# Shaping a minibinder against ribosomal protein S12

The target is 40S ribosomal protein S12 from Spiruromorpha: MEAGGDETQVQVPPAETTAAAADEKLDVKTALRRALKSAIVMDGVAKGLHEAAKALDKRQAYFCVLAENCDEPMYAKLVEALCSEHQIPLIRIKDKKQLGEWIGLCKYDKEGKARKVVGCSCVVVRDYGQDDAARAFLQEYFDSQKKS

The starting binder has 72 residues: SDDEEFIRRIIRILARILIEEGKSPEEIVEEIMSFLRLIFAEDGYEELLEGIDKEDIWEIVEEVFEEDENNN

The site on the target is mostly helical, running along Leu49 to Lys58 and Met74 to His86. Every structure and binding outcome here is computed by a predictive model rather than measured. Edits are always to the binder, and each trial is compared with the current lead, the best design up to that point.

## Trial 1

Binder Glu42 has no steady contact, while Asp43 rests against target His50. Is the variant with Glu42 to Arg and Asp43 to Glu predicted to bind less well than the start? No, about as well, so neither edit is kept. Arg42 finds no lasting partner. The longer Glu43 hydrogen-bonds to the target backbone at Leu49 and His50, without evident benefit.

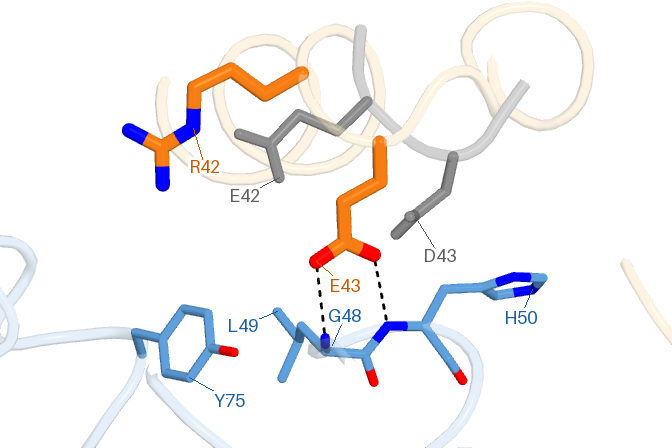
Glu42 to Arg and Asp43 to Glu near Gly48, Leu49, His50 and Tyr75, with old side chains gray, new ones orange and target residues blue. Here and below, any dashes link polar atoms that lie close in one sampled model; the text follows the consensus of the predictions, so the two can differ.

## Trial 2

In helix 1, Phe6 lies against target Ala53, Lys54 and Asp57, and Leu18 against Met74. What do Phe6 to Trp and Leu18 to Phe do to predicted affinity? They lower it sharply and are dropped. Trp6 trades Asp57 for His50, and Phe18 still meets Met74. Either larger side chain may crowd the interface.

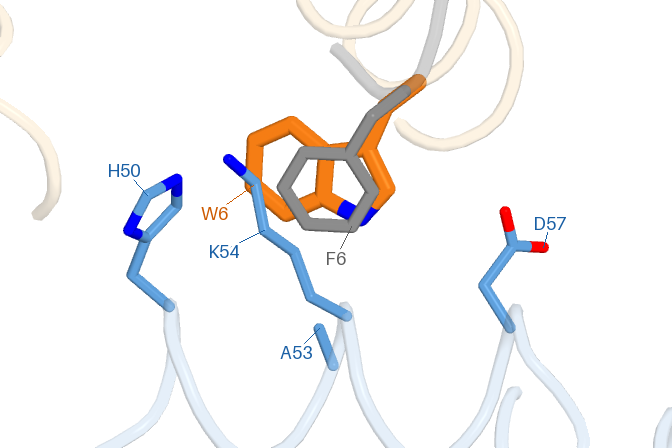
Phe6 to Trp beside target His50, Ala53, Lys54 and Asp57.

## Trial 3

Phe6 shares target Asp57 with Arg9, which forms a salt bridge to it. Would you expect Phe6 to Ala and Arg9 to Lys to loosen the binder's hold? No, the modelled hold tightens, and this becomes the current lead. Ala6 touches only Lys54, while Lys9 keeps the bridge and also reaches Leu82, Glu85 and His86. Removing the ring may let helix 1 settle better, though either edit could be responsible.

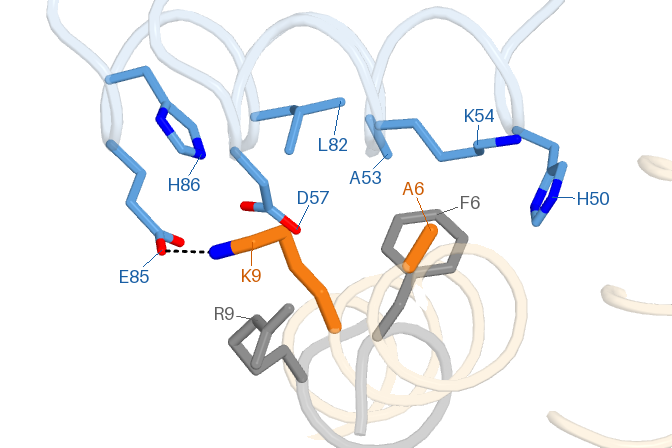
Phe6 to Ala and Arg9 to Lys among target Lys54, Asp57, Leu82, Glu85 and His86.

## Trial 4

Asp2 pairs with target Lys58, and Ile39 in helix 2 nestles against Leu49, Tyr75 and Leu78. With Asp2 to His and Ile39 to Pro, is binding predicted to be weaker than the current lead's? Yes, much weaker, so both are discarded. His2 touches Lys58 without a salt bridge, and Pro39 has no lasting contact. Proline, lacking a backbone NH, may also distort the helix.

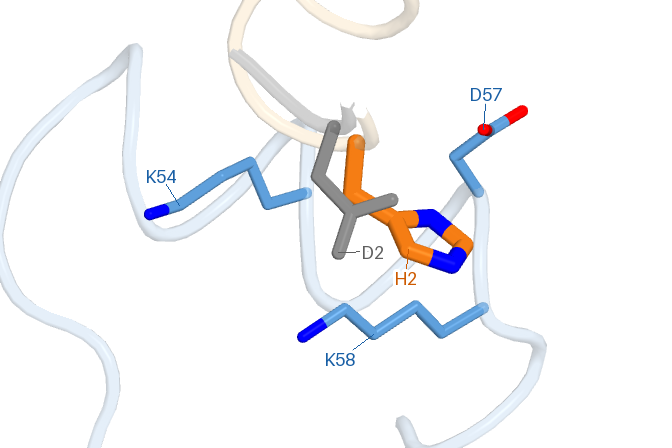
Asp2 to His near target Lys54, Asp57 and Lys58.

## Trial 5

Asp3 hydrogen-bonds to target His50 and pairs with Lys54, which Ala6 also touches. What do Asp3 to Glu and Ala6 to Ile do to computed affinity? They lower it and are not kept. Glu3 retains the salt bridge but loses the hydrogen bond. Ile6 adds Ala53, while binder Lys9 loses packing on Asp57 and Leu82. The lost bond or the added bulk could be the cause.

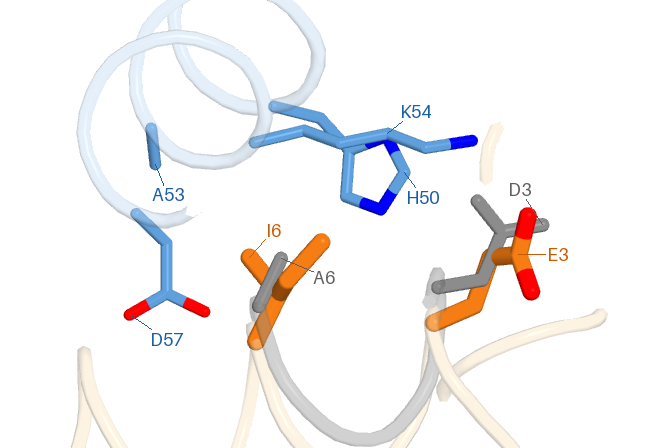
Asp3 to Glu and Ala6 to Ile beside target His50, Ala53, Lys54 and Asp57.

## Trial 6

Asp3 also sits close to the like charge of target Glu51, and Phe40 leans on His50. Should Asp3 to Asn and Phe40 to Tyr loosen the hold? No, they are predicted to tighten it, and both join the current lead. Neutral Asn3 hydrogen-bonds to His50 and Lys54, and Tyr40 adds its own bond to His50. Relieved repulsion and the extra bond are both plausible reasons.

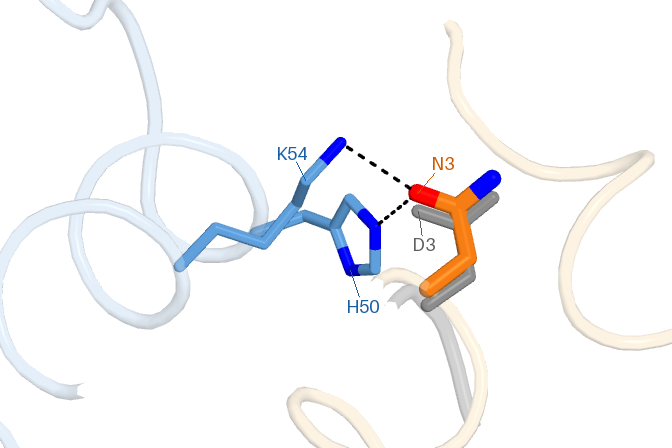
Asp3 to Asn with target His50 and Lys54.

## Trial 7

Ile13 covers target Leu78 and Leu82, while Leu48 in helix 3 touches His50. Do Ile13 to Met and Leu48 to Phe weaken predicted binding? No, it is about the same, and the current lead stays. Phe48 still meets His50. Met13 extends to Ala81 and Glu85, but binder Ile10 loses Leu78, perhaps offsetting the wider reach.

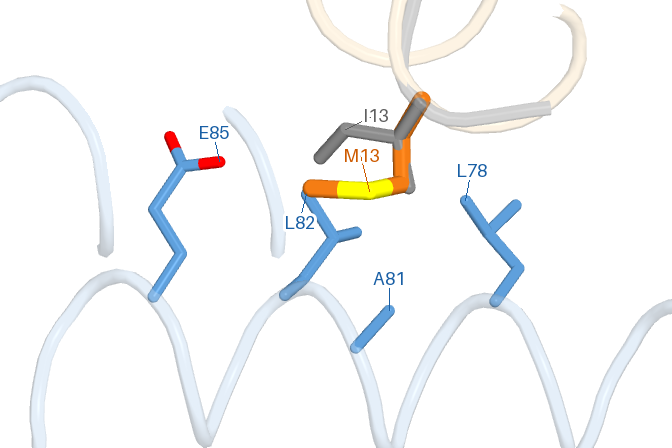
Ile13 to Met over target Leu78, Ala81, Leu82 and Glu85.

## Trial 8

Lys9 bonds to target Asp57, Glu85 and His86, one helical turn from Ile13 on the leucine pair. What do Lys9 to Tyr and Ile13 to Tyr do to affinity? Nothing meaningful in the model, so neither is adopted. Tyr9 keeps the His86 bond and lies against Ala53, Asp57 and Leu82, while Tyr13 hydrogen-bonds to Glu85. These contacts may make up for the lost salt bridges.

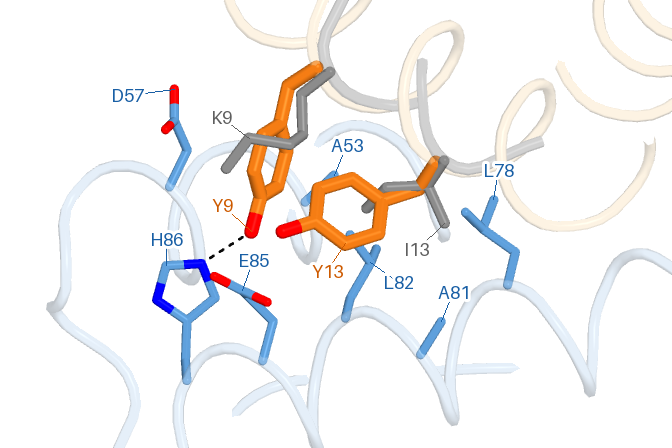
Lys9 to Tyr and Ile13 to Tyr near target Asp57, Leu82, Glu85 and His86.

## Trial 9

Ile7 touches target His50, and Asp43 hydrogen-bonds to the Leu49 backbone. Would you expect Ile7 to Val and Asp43 to Glu to loosen the hold? No, the computed hold is essentially unchanged, and the current lead stands. Glu43 keeps its backbone bond and gains one to Tyr75, while the shorter Val7 only grazes His50. A gain and a loss may cancel.

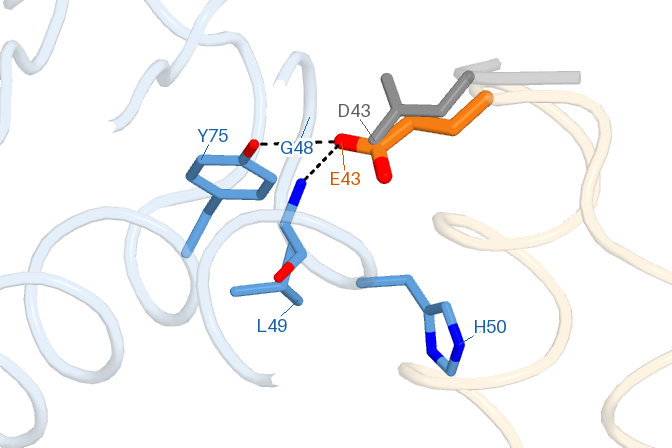
Asp43 to Glu beside target Gly48, Leu49, His50 and Tyr75.

## Trial 10

Asn3 links target His50 and Lys54, and Ile13 offers a nonpolar surface to Leu78 and Leu82. Is the variant with Asn3 to Ser and Ile13 to Asn predicted to bind less well? No, about as well, and it is set aside. Ser3 retains only the His50 bond. Asn13 leaves the leucines and hydrogen-bonds to Glu85, suggesting that this position need not be hydrophobic.

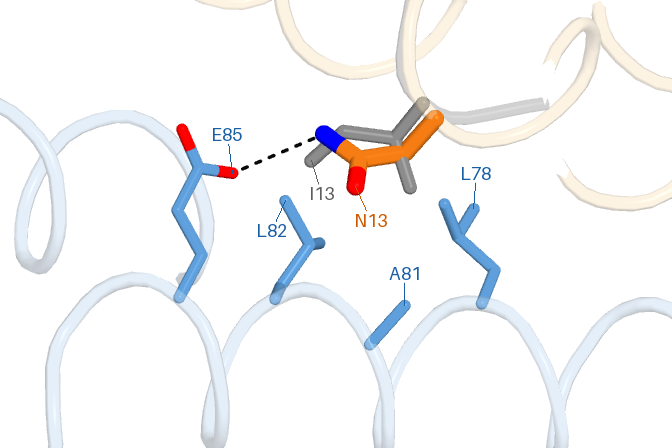
Ile13 to Asn near target Leu78, Ala81, Leu82 and Glu85.

## Trial 11

Ala6 touches target Lys54, and Phe35 spreads across Leu49, Glu72, Met74, Tyr75 and Leu78. What do Ala6 to Val and Phe35 to Tyr do to predicted affinity? It holds steady, so the current lead remains. Val6 adds His50, while Tyr35 keeps only Glu72 and Met74. Binder Ile39 picks up Leu78, which may compensate.

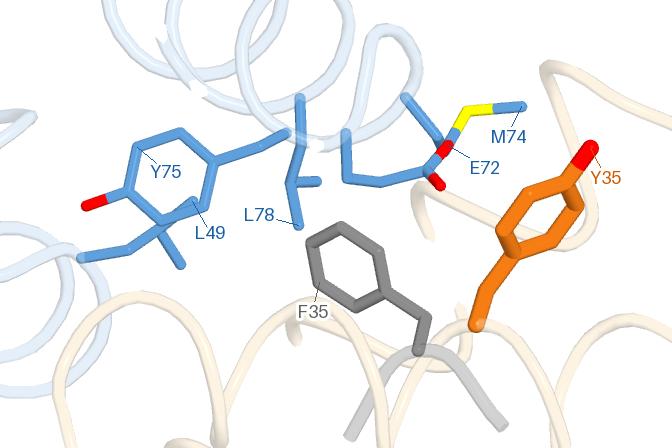
Phe35 to Tyr among target Leu49, Glu72, Met74, Tyr75 and Leu78.

## Trial 12

Ile7 leans on target His50, and Lys9 bonds to Asp57, Glu85 and His86. Should Ile7 to Leu and Lys9 to Arg loosen the hold? No, the modelled hold is much the same, and neither is retained. Leu7 scarcely reaches His50. Arg9 loses the His86 bond but preserves the salt bridges, so either positive side chain seems to serve.

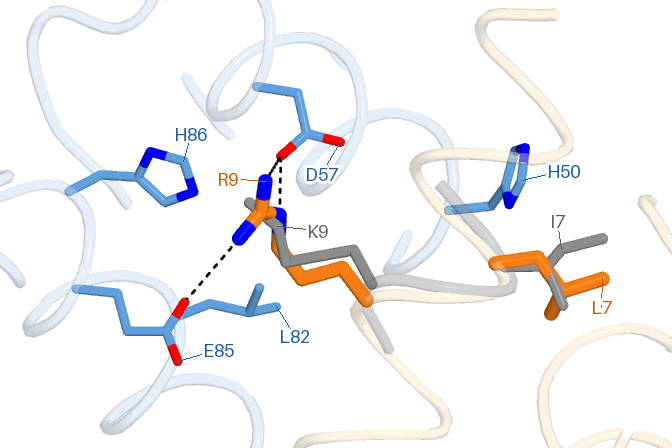
Ile7 to Leu and Lys9 to Arg with target His50, Asp57, Leu82, Glu85 and His86.

## Trial 13

Asn3 hydrogen-bonds to target His50 and Lys54, and Ile13 sits on Leu78 and Leu82. Do Asn3 to Leu and Ile13 to Arg weaken predicted binding? Yes, greatly, and both are rejected. The binder cannot be placed with confidence, so there are no reliable contacts to explain this. Leucine cannot make Asn3's side-chain bonds, and arginine's charge may suit the leucine pair poorly, but these are guesses.

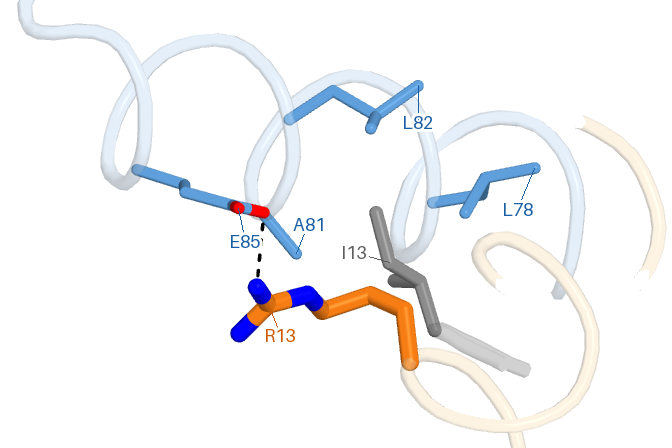
Ile13 to Arg near target Leu78, Ala81, Leu82 and Glu85.

## Trial 14

Ile13 rests on the target's leucine pair, and Asp43 bonds to the Leu49 backbone. What do Ile13 to Thr and Asp43 to Glu do to computed affinity? They raise it, making this the current lead. The smaller Thr13 still touches Leu78 and Leu82, and Glu43 adds Gly48 and a hydrogen bond to Tyr75. Glu43 brought no net gain in trials 1 and 9, so the benefit may come from Thr13 or from the combination.

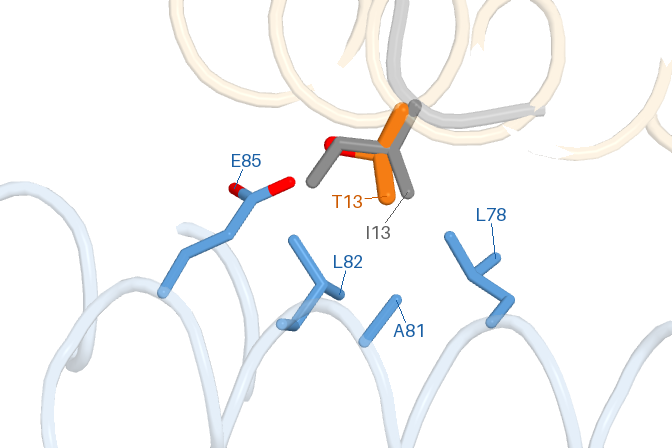
Ile13 to Thr over target Leu78, Ala81, Leu82 and Glu85.

## Trial 15

Ala6 now touches target Ala53 and Lys54, and Lys9 spans Asp57, Leu82 and His86. Would you expect Ala6 to Trp and Lys9 to Arg to loosen the hold? Yes, the predicted hold is far looser, and both are dropped. Trp6 lies along Lys54, Asp57 and Lys58, while Arg9 keeps only Asp57. Arginine was tolerated in trial 12, and tryptophan also featured in the loss in trial 2, so bulk at position 6 is the likelier cause.

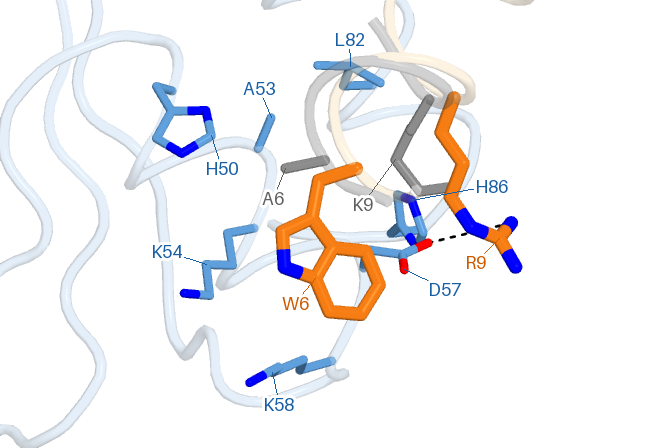
Ala6 to Trp and Lys9 to Arg near target Ala53, Lys54, Asp57, Lys58 and His86.

## Trial 16

Ile7 touches target His50, and Leu14 lies on Met74 and Leu78. With Ile7 to Leu and Leu14 to Tyr, is binding predicted to be weaker? No, it is comparable, and the current lead stays. Leu7 again just brushes His50. Tyr14 keeps leucine's partners, so a ring apparently fits here without adding much.

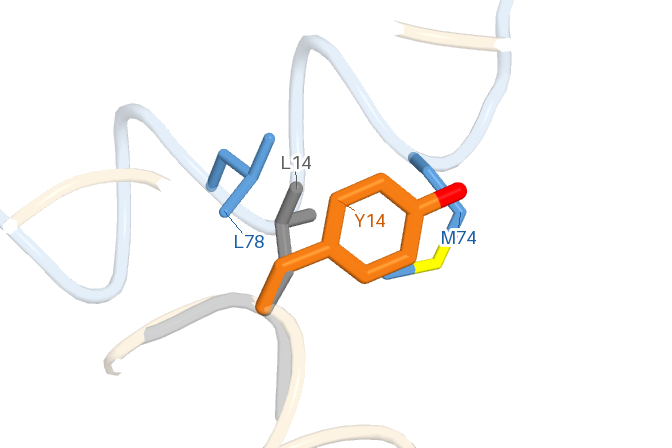
Leu14 to Tyr against target Met74 and Leu78.

## Trial 17

Tyr40 hydrogen-bonds to target His50, and Glu43 to Tyr75 and the Leu49 backbone. What do Tyr40 to His and Glu43 to Gln do to modelled affinity? They lower it steeply and are discarded. His40 has no stable contact, and Gln43 only skims Gly48. Losing these hydrogen bonds together probably unmoors this end of helix 2.

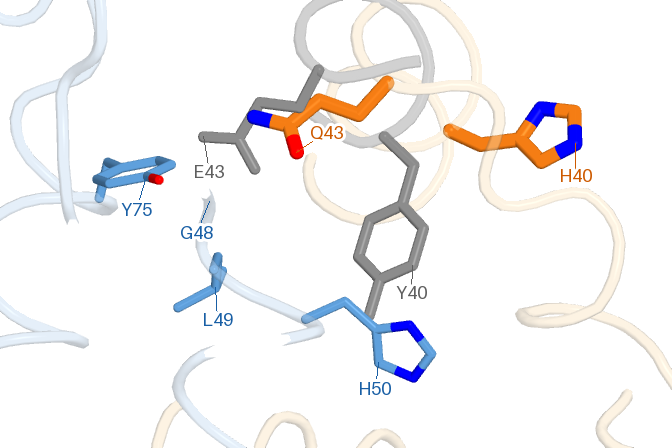
Tyr40 to His and Glu43 to Gln near target Gly48, Leu49, His50 and Tyr75.

## Trial 18

Ile39 fits against target Leu49 and Tyr75, the residues to which Glu43 hydrogen-bonds. Should Ile39 to Trp and Glu43 to His loosen the hold? Yes, the predicted hold is much looser, and neither is kept. Trp39 retains only Tyr75, and His43 has no steady partner. The large ring, the missing carboxylate or both may be to blame.

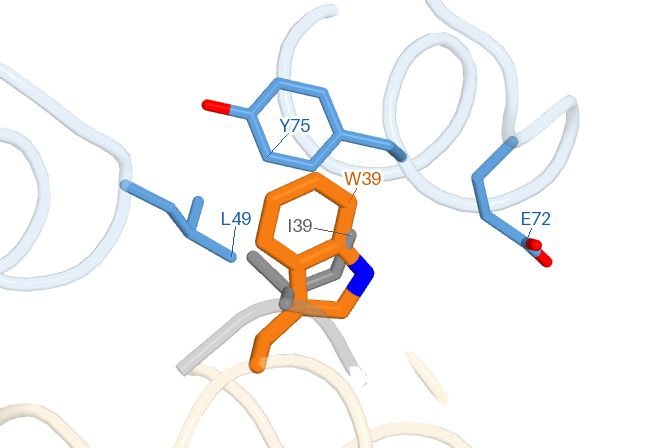
Ile39 to Trp near target Leu49, Glu72 and Tyr75.

## The resulting design

The best design comes from trial 14: SDNEEAIRKIIRTLARILIEEGKSPEEIVEEIMSFLRLIYAEEGYEELLEGIDKEDIWEIVEEVFEEDENNN

It carries Asp3 to Asn, Phe6 to Ala, Arg9 to Lys, Ile13 to Thr, Phe40 to Tyr and Asp43 to Glu. It is predicted to bind far better than the start, with a confidently modelled interface.

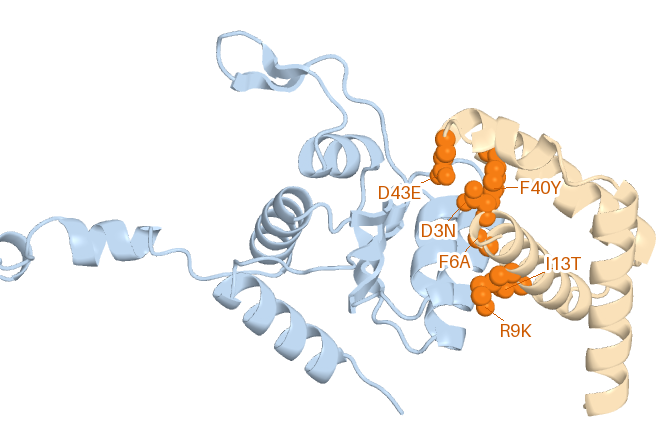
The final complex, with the target pale blue, the binder pale orange and side chains that differ from the start as orange spheres.

## What this target wants

Because edits came in pairs, these preferences are inferences. The predictions favor nonpolar cover for target Leu49, Met74, Tyr75 and Leu78, supplied by binder Ile10, Leu14, Ile17, Leu18, Phe35 and Ile39. Around target His50 they favor hydrogen-bonding side chains, namely Asn3 and Tyr40, with an acid at position 43 to meet the Leu49 backbone.

Along helix 1, they favor a small residue at position 6, lysine at 9 facing target Asp57 and His86, and threonine at 13, although positions 9 and 13 tolerate several alternatives. Binder Asp2, Arg16 and Glu21 complement the charges of target Lys58, Glu85 and Lys77.

The predictions argue against tryptophan at position 6, proline or tryptophan at 39, replacing the acid at 43 with glutamine or histidine, and combining Leu3 with Arg13.